Engineer: The target is a histidine kinase from Paenibacillaceae, possibly just one domain of it: MIRRQGEKLRSLVSDLNLVSMLEYEMQPIRREPVRLSAIARQAAADMLNGGLDERYKIVLRLADEETQIDGDKRLLLRAIANLMQNSVHHNPEGCRIAIETFLSEDRTLCRLVVRDDGRGIPREQLAELTELPYSSKRKQPPRHGHGLGLPMVARIAKAHHGRLLLDSPDGGGLTAAMEFPAEGA

The starting minibinder is: MNLAIKFLDFVSEIEEELKTKDAEEVYEFLRKEYSKGMIKNILSNFRSQFGDYPEVYEFLKKKL

A model of the two together, with the target as the first chain:
């Protein structure tokens, strides 16, 4: 019991520290060529191997054209894991989670997308989801956990010269996309 | 090779091929790339993941 609570506290402190270091651009980025299809496969496989509940299904929809970015594979995998966990926690009844890769028509932008077919979120609430849980801009408490997952993803994307895009179309689930400049752009 | 990665590729191919094929045609396509043994291994380890492809799953189960 005490050991488990200590591990949760250590994990929270680690997450807060990483978010803070990324916010101030103090996190060293170990840049290497990273194929988006490879990290999508790895993140999906890690979730399955970690004992994903049978209520949740995972599918990959990878673009035929491969895209690389210059980035930190470990941080990118952590970002994808956070997006997938967000879909699980927001949808306790289960959902399908698609991990998709996309290359823009002009080949200057690429995306790694985590899309669920769950309950979604009202569009007016989307901007708040990337705010830190103790921010004065947040009008509601975090929907699950400590509220650090999506803020961390947004900051990892920014550290890679990209951004986190959120959408929740009417009658659809939540779509979270990390968008990056394509390598060599 | 990570069996979960093989499963993910396997299901992605099922989803794509079902756009134009029935379950038997999907099976014949999959057998070009996967042995009977590999398919059996995937099915036994990831059964819960096939809920969206019930006709293909039942066909594979009966065929193998």
């Amino acid at each position: 019991m005490i050991r488990r609570q200590g591990e949760k506290l250590r994990s929270l402190v680690s997450d807060l520290n990483l978010v803070s270091m990324l916010e101030y651009e103090m996190q060293p980025i170990r840049r290497e060529p990273v194929r988006l299809s490879a990290i999508a496969r790895q993140a999906a496989a890690d979730m399955l191997n970690g004992g994903l509940d049978e209520r949740y299904k995972i599918v990959l929809r990878l673009a035929d054209e491969e895209t690389q970015i210059d980035g930190d594979k470990r941080l990118l995998l952590r970002a994808i894991a956070n997006l997938m966990q967000n879909s699980v926690h927001h949808n306790p009844e289960g959902c399908r989670i698609a991990i998709e890769t996309f290359l823009s028509e002009d080949r200057t932008l690429c995306r790694l997308v985590v899309r669920d077919d769950g309950r979604g979120i009202p569009r007016e609430q989307l901007a708040e989801l990337t705010e830190l849980p103790y921010s004065s801009k947040r009008k509601q408490p975090p929907r699950h956990g400590h509220g650090l997952g999506l803020p961390m993803v947004a900051r990892i994307a920014k550290a890679h010269h990209g951004r986190l895009l959120l959408d929740s179309p009417d009658g659809g689930g939540l779509t979270a996309a990390m968008e990056f400049p394509a390598e060599g752009a | 090779m990570n069996l979960a990665i093989k499963f993910l590729d396997f299901v992605s191919e099922i989803e794509e091929e079902l756009k134009t094929k029935d379950a038997e045609e999907v099976y014949e396509f999959l057998r070009k790339e996967y042995s009977k043994g590999m398919i059996k291994n995937i099915l036994s380890n990831f059964r819960s993941q096939f809920g969206d492809y019930p006709e293909v799953y039942e066909f594979l189960k009966k065929k193998l």

Analyst: All structures and outcomes here are computed, not measured, and real binding may differ.

Engineer: What happens with A4M, F7W, E15L and F46Y in the binder?

Analyst: That variant is predicted to be strongly deleterious, with no reliable pose on the target. In the starting design, the binder's A4, F7 and F46 all rest against target L48, and A4 also meets A45. Enlarging all three may crowd that patch, while leucine cannot keep E15's salt bridge to target R61. The starting design remains the baseline.

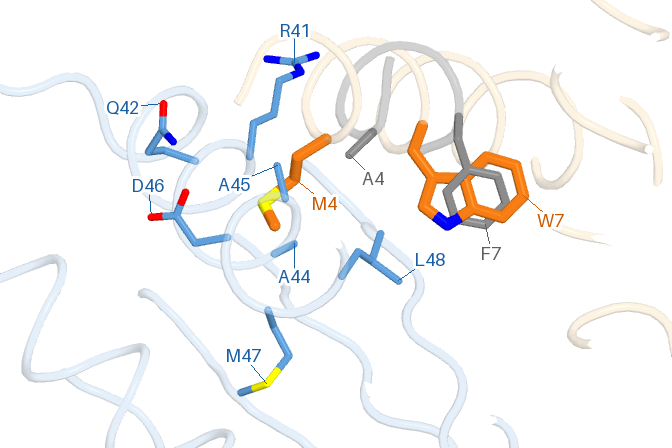
A4M and F7W near target A44, A45 and L48, with old side chains in gray, new ones in orange and target residues in blue. Each close-up shows one of several predicted models, with close polar atoms joined by dashes; some don't hold up in repeat predictions, and the text doesn't count them.

Engineer: How about D9S, E15S and D52L?

Analyst: They come out far behind in the prediction, and the binder's placement becomes uncertain. The original acids form salt bridges with target R41, R61 and R96, respectively. Neither serine nor leucine carries a charge, so giving up all those pairings together is a plausible cause.

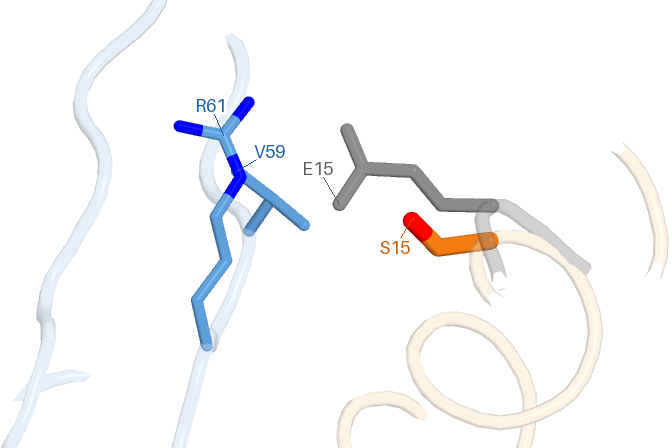
E15S beside target V59 and R61.

Engineer: And N2E, D9E and Q49A?

Analyst: This combination is predicted to be highly deleterious and yields no dependable complex. The binder's Q49 lies against target L48 and K57 and hydrogen-bonds to the backbone of Y56 and I58. Alanine has neither the reach nor the amide for that job. D9E keeps the charge facing target R41 but lengthens the side chain, and binder N2 had only grazed the target.

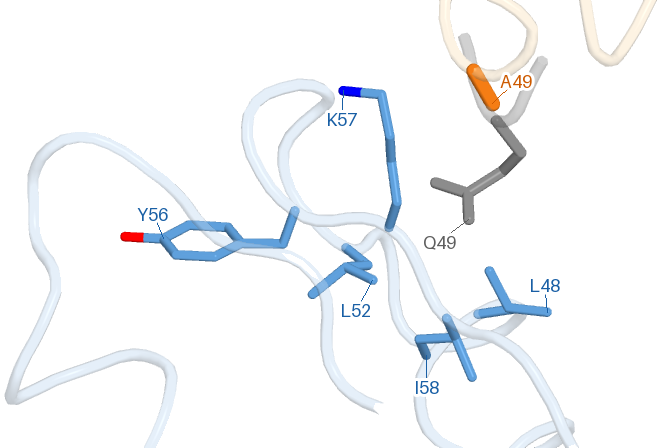
Q49A with target L48, Y56, K57 and I58.

Engineer: What do S12A, N41A and G51D do?

Analyst: Together they come out behind in the prediction, so the baseline stays. The binder's S12 hydrogen-bonds to the backbone of target L60, whereas alanine only brushes that residue. Binder D51 gains packing and a salt bridge with target K57, and binder position 41 has no lasting contact either way. The contacts don't settle which mutation hurts, but a new salt bridge evidently doesn't guarantee a better design.

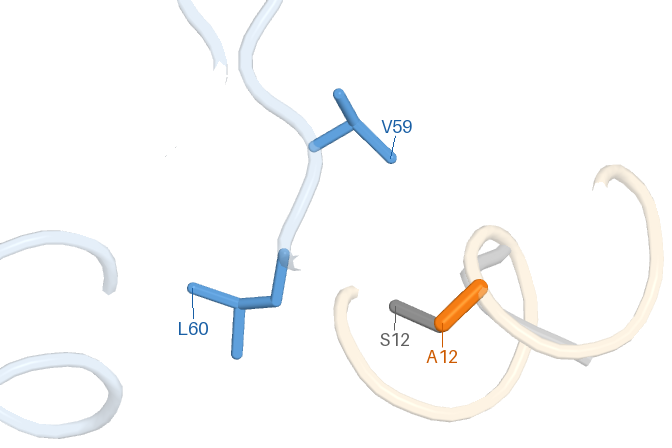
S12A next to target V59 and L60.

Engineer: What about A4K, L8N, D9V and E15K?

Analyst: The prediction puts them far behind, without a trustworthy pose. The binder's L8 sits in a hydrophobic patch formed by target A44, A45, L48, I58 and L60, a poor setting for polar asparagine. Lysine at binder position 4 brings a charge to the same area. D9V removes the partner of target R41, and E15K puts a positive charge by target R61, which probably adds repulsion.

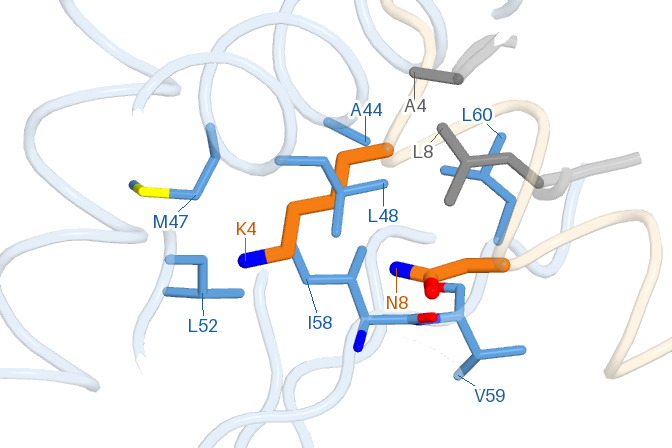
L8N and A4K near target A44, L48, I58 and L60.

Engineer: How do V11I, E15D, V26I and D52Y fare?

Analyst: They are predicted to be beneficial, and this variant becomes the baseline. The binder's Y52 trades a salt bridge with target R96 for packing on K57, R96 and D117, with hydrogen bonds to the R96 backbone and to D117. Tyrosine can lay its ring along long side chains while offering a hydroxyl. The shorter binder D15 keeps the bridge to target R61, adds one to R96 and rests on V59.

Elsewhere, binder S12 now packs against target L60, and binder S48 gains a backbone hydrogen bond to K57. The binder's I11 makes only glancing contact and I26 has no steady contact. I infer that positions 15 and 52 drive the gain, though neither is changed alone.

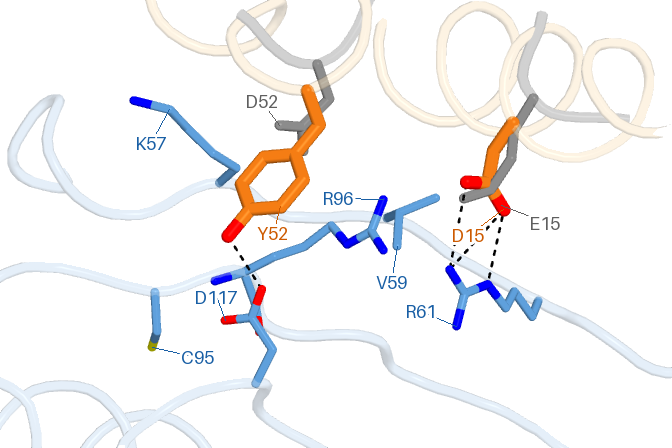
D52Y and E15D among target K57, V59, R61, R96 and D117.

Engineer: From there, what about L8F, D15E, Q49W and Y52W?

Analyst: That set is predicted to be severely deleterious, leaving the docking unresolved. Larger rings replace the binder's L8 in the hydrophobic patch and Q49 against the target backbone, where they may not fit. Tryptophan at binder position 52 lacks tyrosine's hydroxyl, and returning to glutamate at 15 could undo the added bridge to target R96.

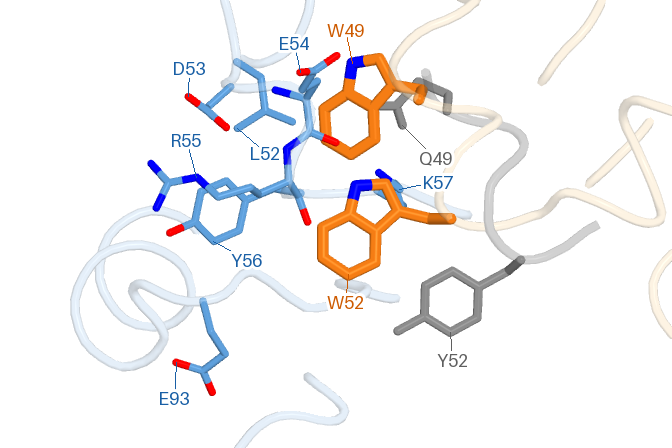
Q49W and Y52W near target E54, Y56 and K57.

Engineer: What is the effect of L8Q with Y53L?

Analyst: The pair comes out far behind, with no convincing pose predicted. Glutamine puts a polar amide where the binder's L8 meets target L48, I58 and L60, and burying an unpaired amide is usually costly. The binder's Y53 hydrogen-bonds to target R96, which a leucine side chain cannot do. Either loss could be responsible.

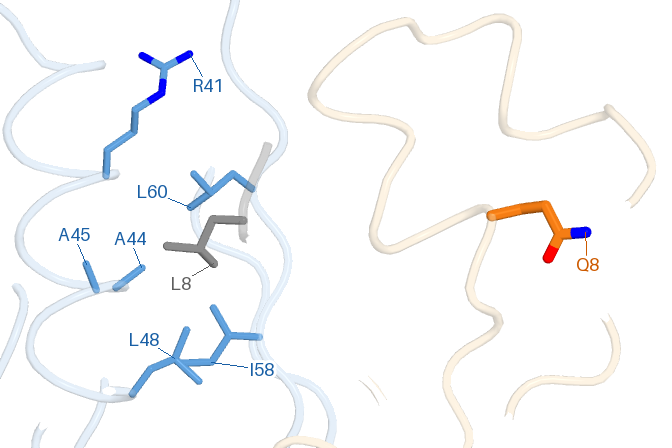
L8Q with target A44, A45, L48, I58 and L60.

Engineer: And A4G with Y52M?

Analyst: These are predicted to be strongly deleterious, and the modelled complex is unreliable. Glycine removes the methyl group that binder A4 sets against target A45 and L48, and it tends to destabilize helices. Methionine might still lie along target K57 and R96, but it lacks the ring and hydroxyl of the binder's Y52.

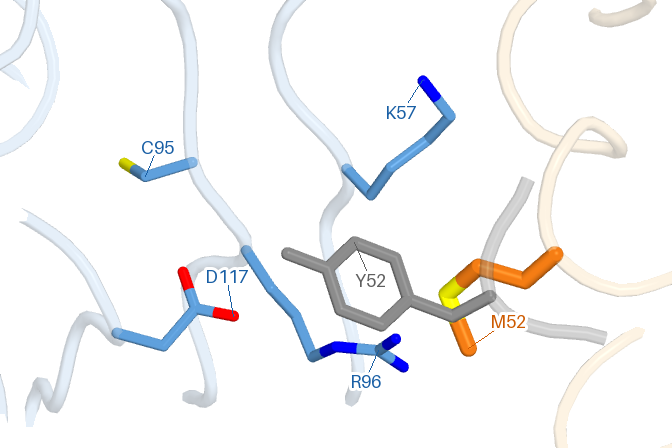
Y52M beside target K57, R96 and D117.

Engineer: How does the binder respond to L8M, S12F, D15W and S48Y?

Analyst: It falls far behind in the prediction and has no well-defined placement. Small binder residues sit close to the target here: S12 at L60, D15 at V59, and S48 at E54 and K57. Aromatic replacements probably need more room than is available, and D15W also gives up the bridges to target R61 and R96. L8M is milder, but its effect can't be separated from the rest.

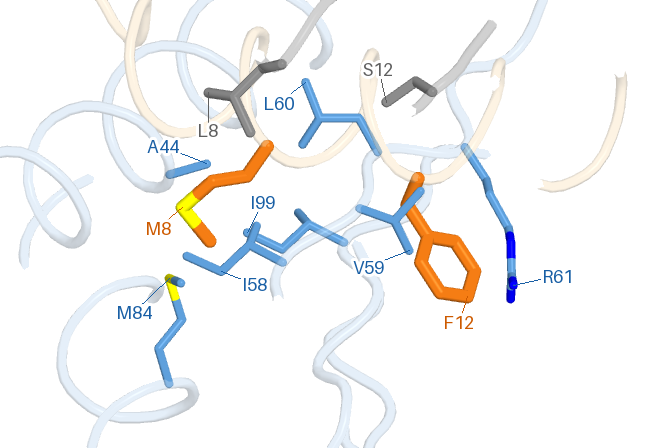
L8M and S12F near target A44, I58, V59 and L60.

Engineer: What comes of I5W, L8R and D9I?

Analyst: A strongly deleterious result is predicted, with no credible pose. Arginine brings a charge into the hydrophobic site of the binder's L8. Tryptophan adds considerable bulk where binder I5 touches target A45, and isoleucine at position 9 cannot pair with target R41. Each is a plausible mismatch.

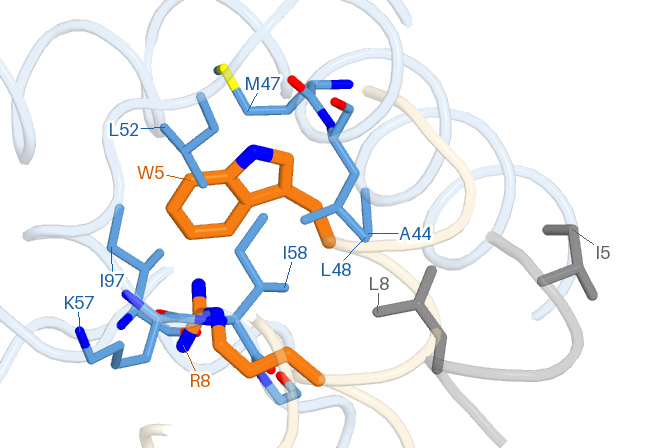
L8R and I5W near target A44, L48 and I58.

Engineer: How about A4G, L8I, F46W and Y52S?

Analyst: This variant comes out far behind, and its predicted pose is too uncertain to interpret. Isoleucine is as hydrophobic as the binder's L8 but branches nearer the backbone, so it may fill the patch differently. Glycine and serine strip away much of what binder A4 and Y52 offer target L48 and R96, respectively. Binder F46 only skims target L48 in this baseline, so tryptophan's role is unclear.

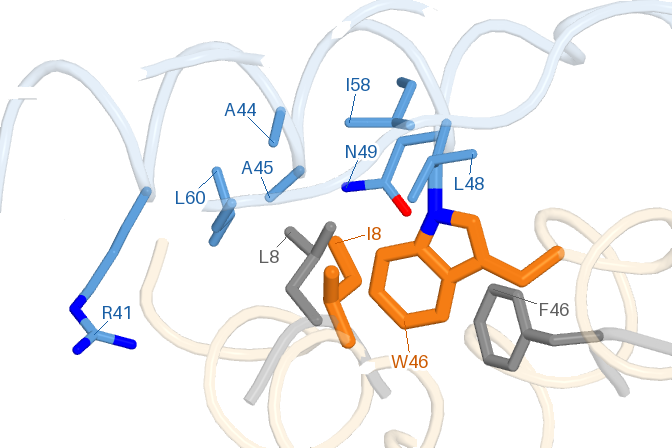
L8I and F46W with target A45, L48, N49 and I58.

Engineer: What about D9K, S12F and Y53P?

Analyst: They are predicted to be highly deleterious, with no settled binding mode. D9K turns an attraction to target R41 into a likely repulsion. Phenylalanine again crowds the spot where binder S12 meets target L60, or so its size suggests. Proline lacks the hydroxyl that binder Y53 can offer target R96 and may reshape the loop carrying Y52.

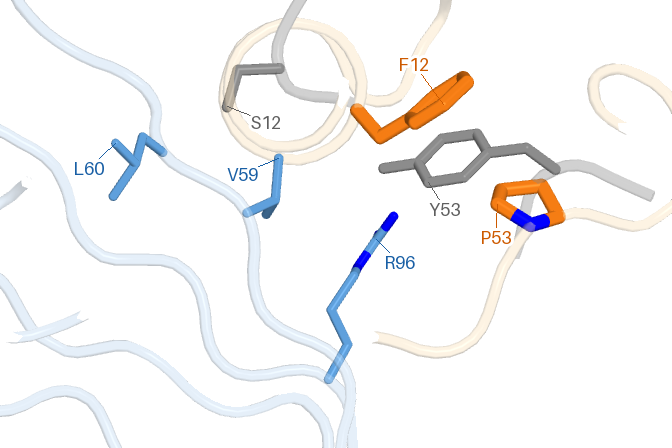
S12F and Y53P near target V59, L60 and R96.

Engineer: And A4S, L8W, I11V and S12V?

Analyst: The prediction leaves this variant far behind the baseline and cannot place it with confidence. Tryptophan may be too large for the binder's L8 site among target A44, L48 and I58. A4S adds polarity against target A45 and L48, while S12V swaps a hydroxyl for a branched side chain at target L60. I11V restores a starting residue with little target contact, making it a less likely cause.

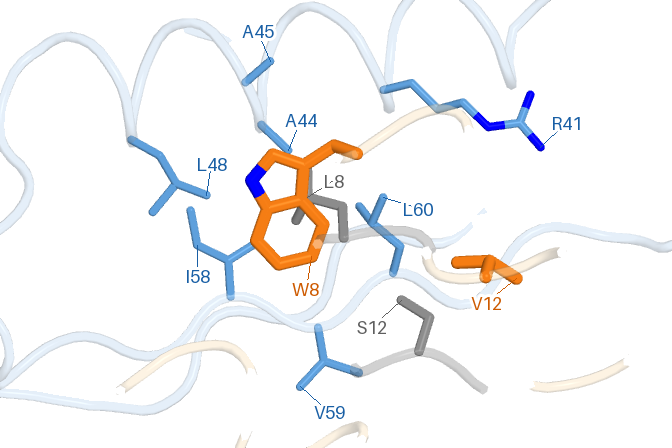
L8W and S12V among target A44, L48, I58 and L60.

Engineer: What happens with S12Q, Q49Y, Y52K and Y53S?

Analyst: The combination is predicted to be severely deleterious, without a dependable pose. All four original binder residues form hydrogen bonds, S12 and Q49 to the target backbone, and Y52 and Y53 around target R96. The replacements are polar too, but hydrogen bonds depend on reach and direction. Lysine may also be repelled by target K57 and R96.

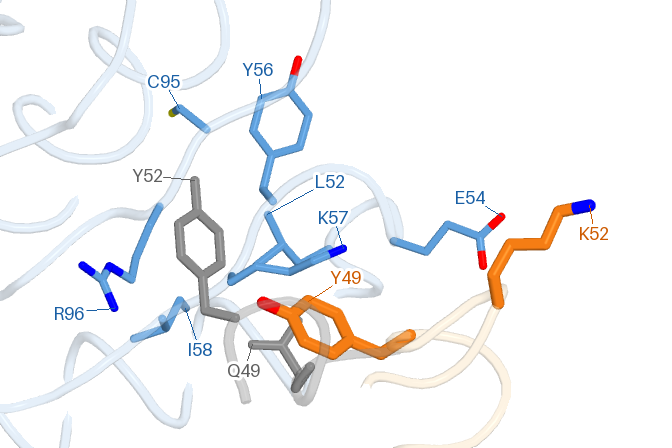
Q49Y and Y52K near target Y56, K57, I58 and R96.

Engineer: How do N2D, S12A and L60I do?

Analyst: They come out ahead in the prediction and form the new baseline. The binder's D2 gains a hydrogen bond to target N49, where N2 had no steady contact. An aspartate near the start of a helix may also stabilize it. Binder A12 loses the hydrogen bond to target L60 but stays packed against it. The binder's own position 60 has no lasting target contact before or after.

S12A was also in an earlier variant that fell behind, with different companions and a different baseline. Serine's hydroxyl therefore seems dispensable here, though alanine itself isn't shown to help.

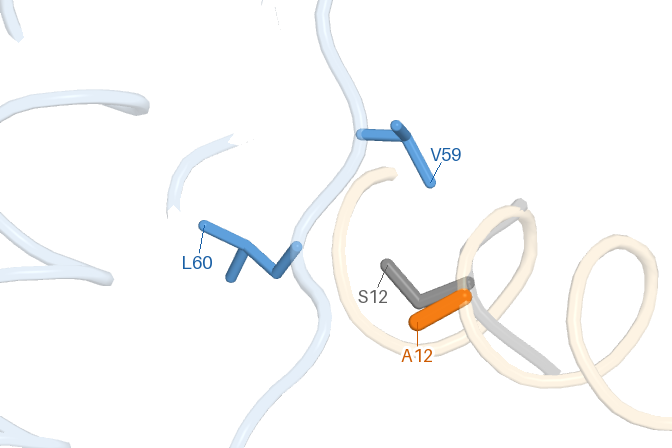
S12A beside target V59 and L60.

Engineer: What about F7M and E13D?

Analyst: This pair is predicted to be beneficial and is carried forward. The binder's M7 packs against target L48 as F7 did, and position 13 makes no consistent contact with either acid. Binder I5 loses its packing on target R41, and binder F46 its packing on L48. The contacts don't explain the gain, although flexible methionine might fit L48 more comfortably than a rigid ring.

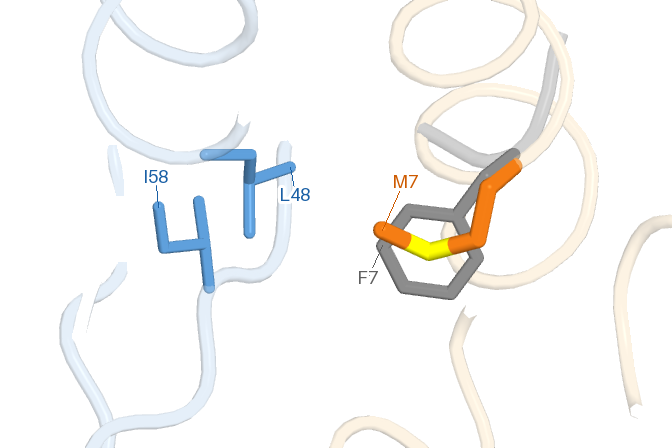
F7M with target L48 and I58.

Engineer: And I5V, Y52A and Y53H?

Analyst: That variant comes out far behind in the prediction, with no reliable complex, so the baseline holds. Alanine cannot reproduce binder Y52's packing on target K57 and R96 or its hydrogen bond to D117. Histidine is shorter than binder Y53 and may miss R96, while valine trims the contact of binder I5 with target A45. Losing both tyrosines seems the likeliest cause.

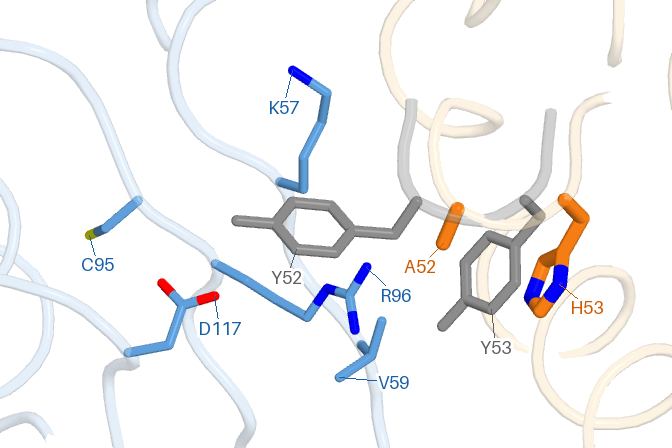
Y52A and Y53H near target K57, R96 and D117.

Engineer: Which design is best overall?

Analyst: The one carrying N2D, F7M, V11I, S12A, E13D, E15D, V26I, D52Y and L60I. It comes out far ahead of the start, with a confidently predicted interface. Its sequence is: MDLAIKMLDFIADIDEELKTKDAEEIYEFLRKEYSKGMIKNILSNFRSQFGYYPEVYEFIKKKL

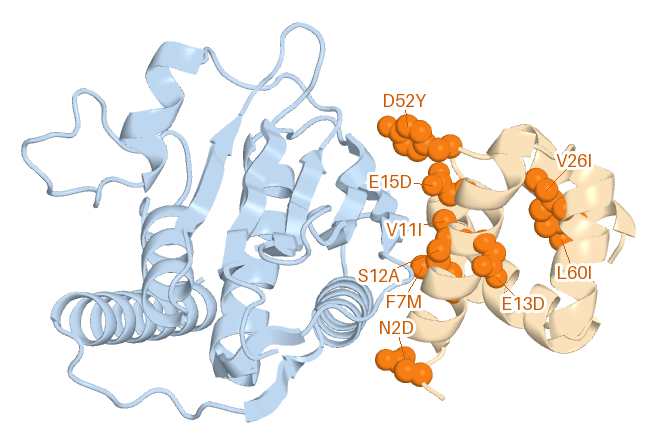
The whole final complex, with the target in pale blue, the binder in pale orange and side chains that differ from the start as orange spheres.

Engineer: What does this target want from a binder?

Analyst: The predictions favor a close hydrophobic fit flanked by polar contacts, though mutations always came in groups, so individual preferences are inferred. On the binder's first helix, leucine at 8 fills the patch of target A44, A45, L48, I58 and L60. Around it go alanine at 4, isoleucine at 5, methionine or phenylalanine at 7, and a small residue at 12. Aspartates at binder positions 9 and 15 pair with target R41 and with R61 and R96, respectively, while one at 2 reaches target N49.

Further along the binder, the predictions favor serine at 48 beside target E54 and K57, and glutamine at 49 for the backbone of target Y56 and I58. Tyrosines at 52 and 53 engage target R96, with the first also reaching K57 and D117. They argue against polar or oversized residues in the hydrophobic patch, bulk at binder position 12, positive charges facing the target's arginines, and giving up Q49 or either tyrosine.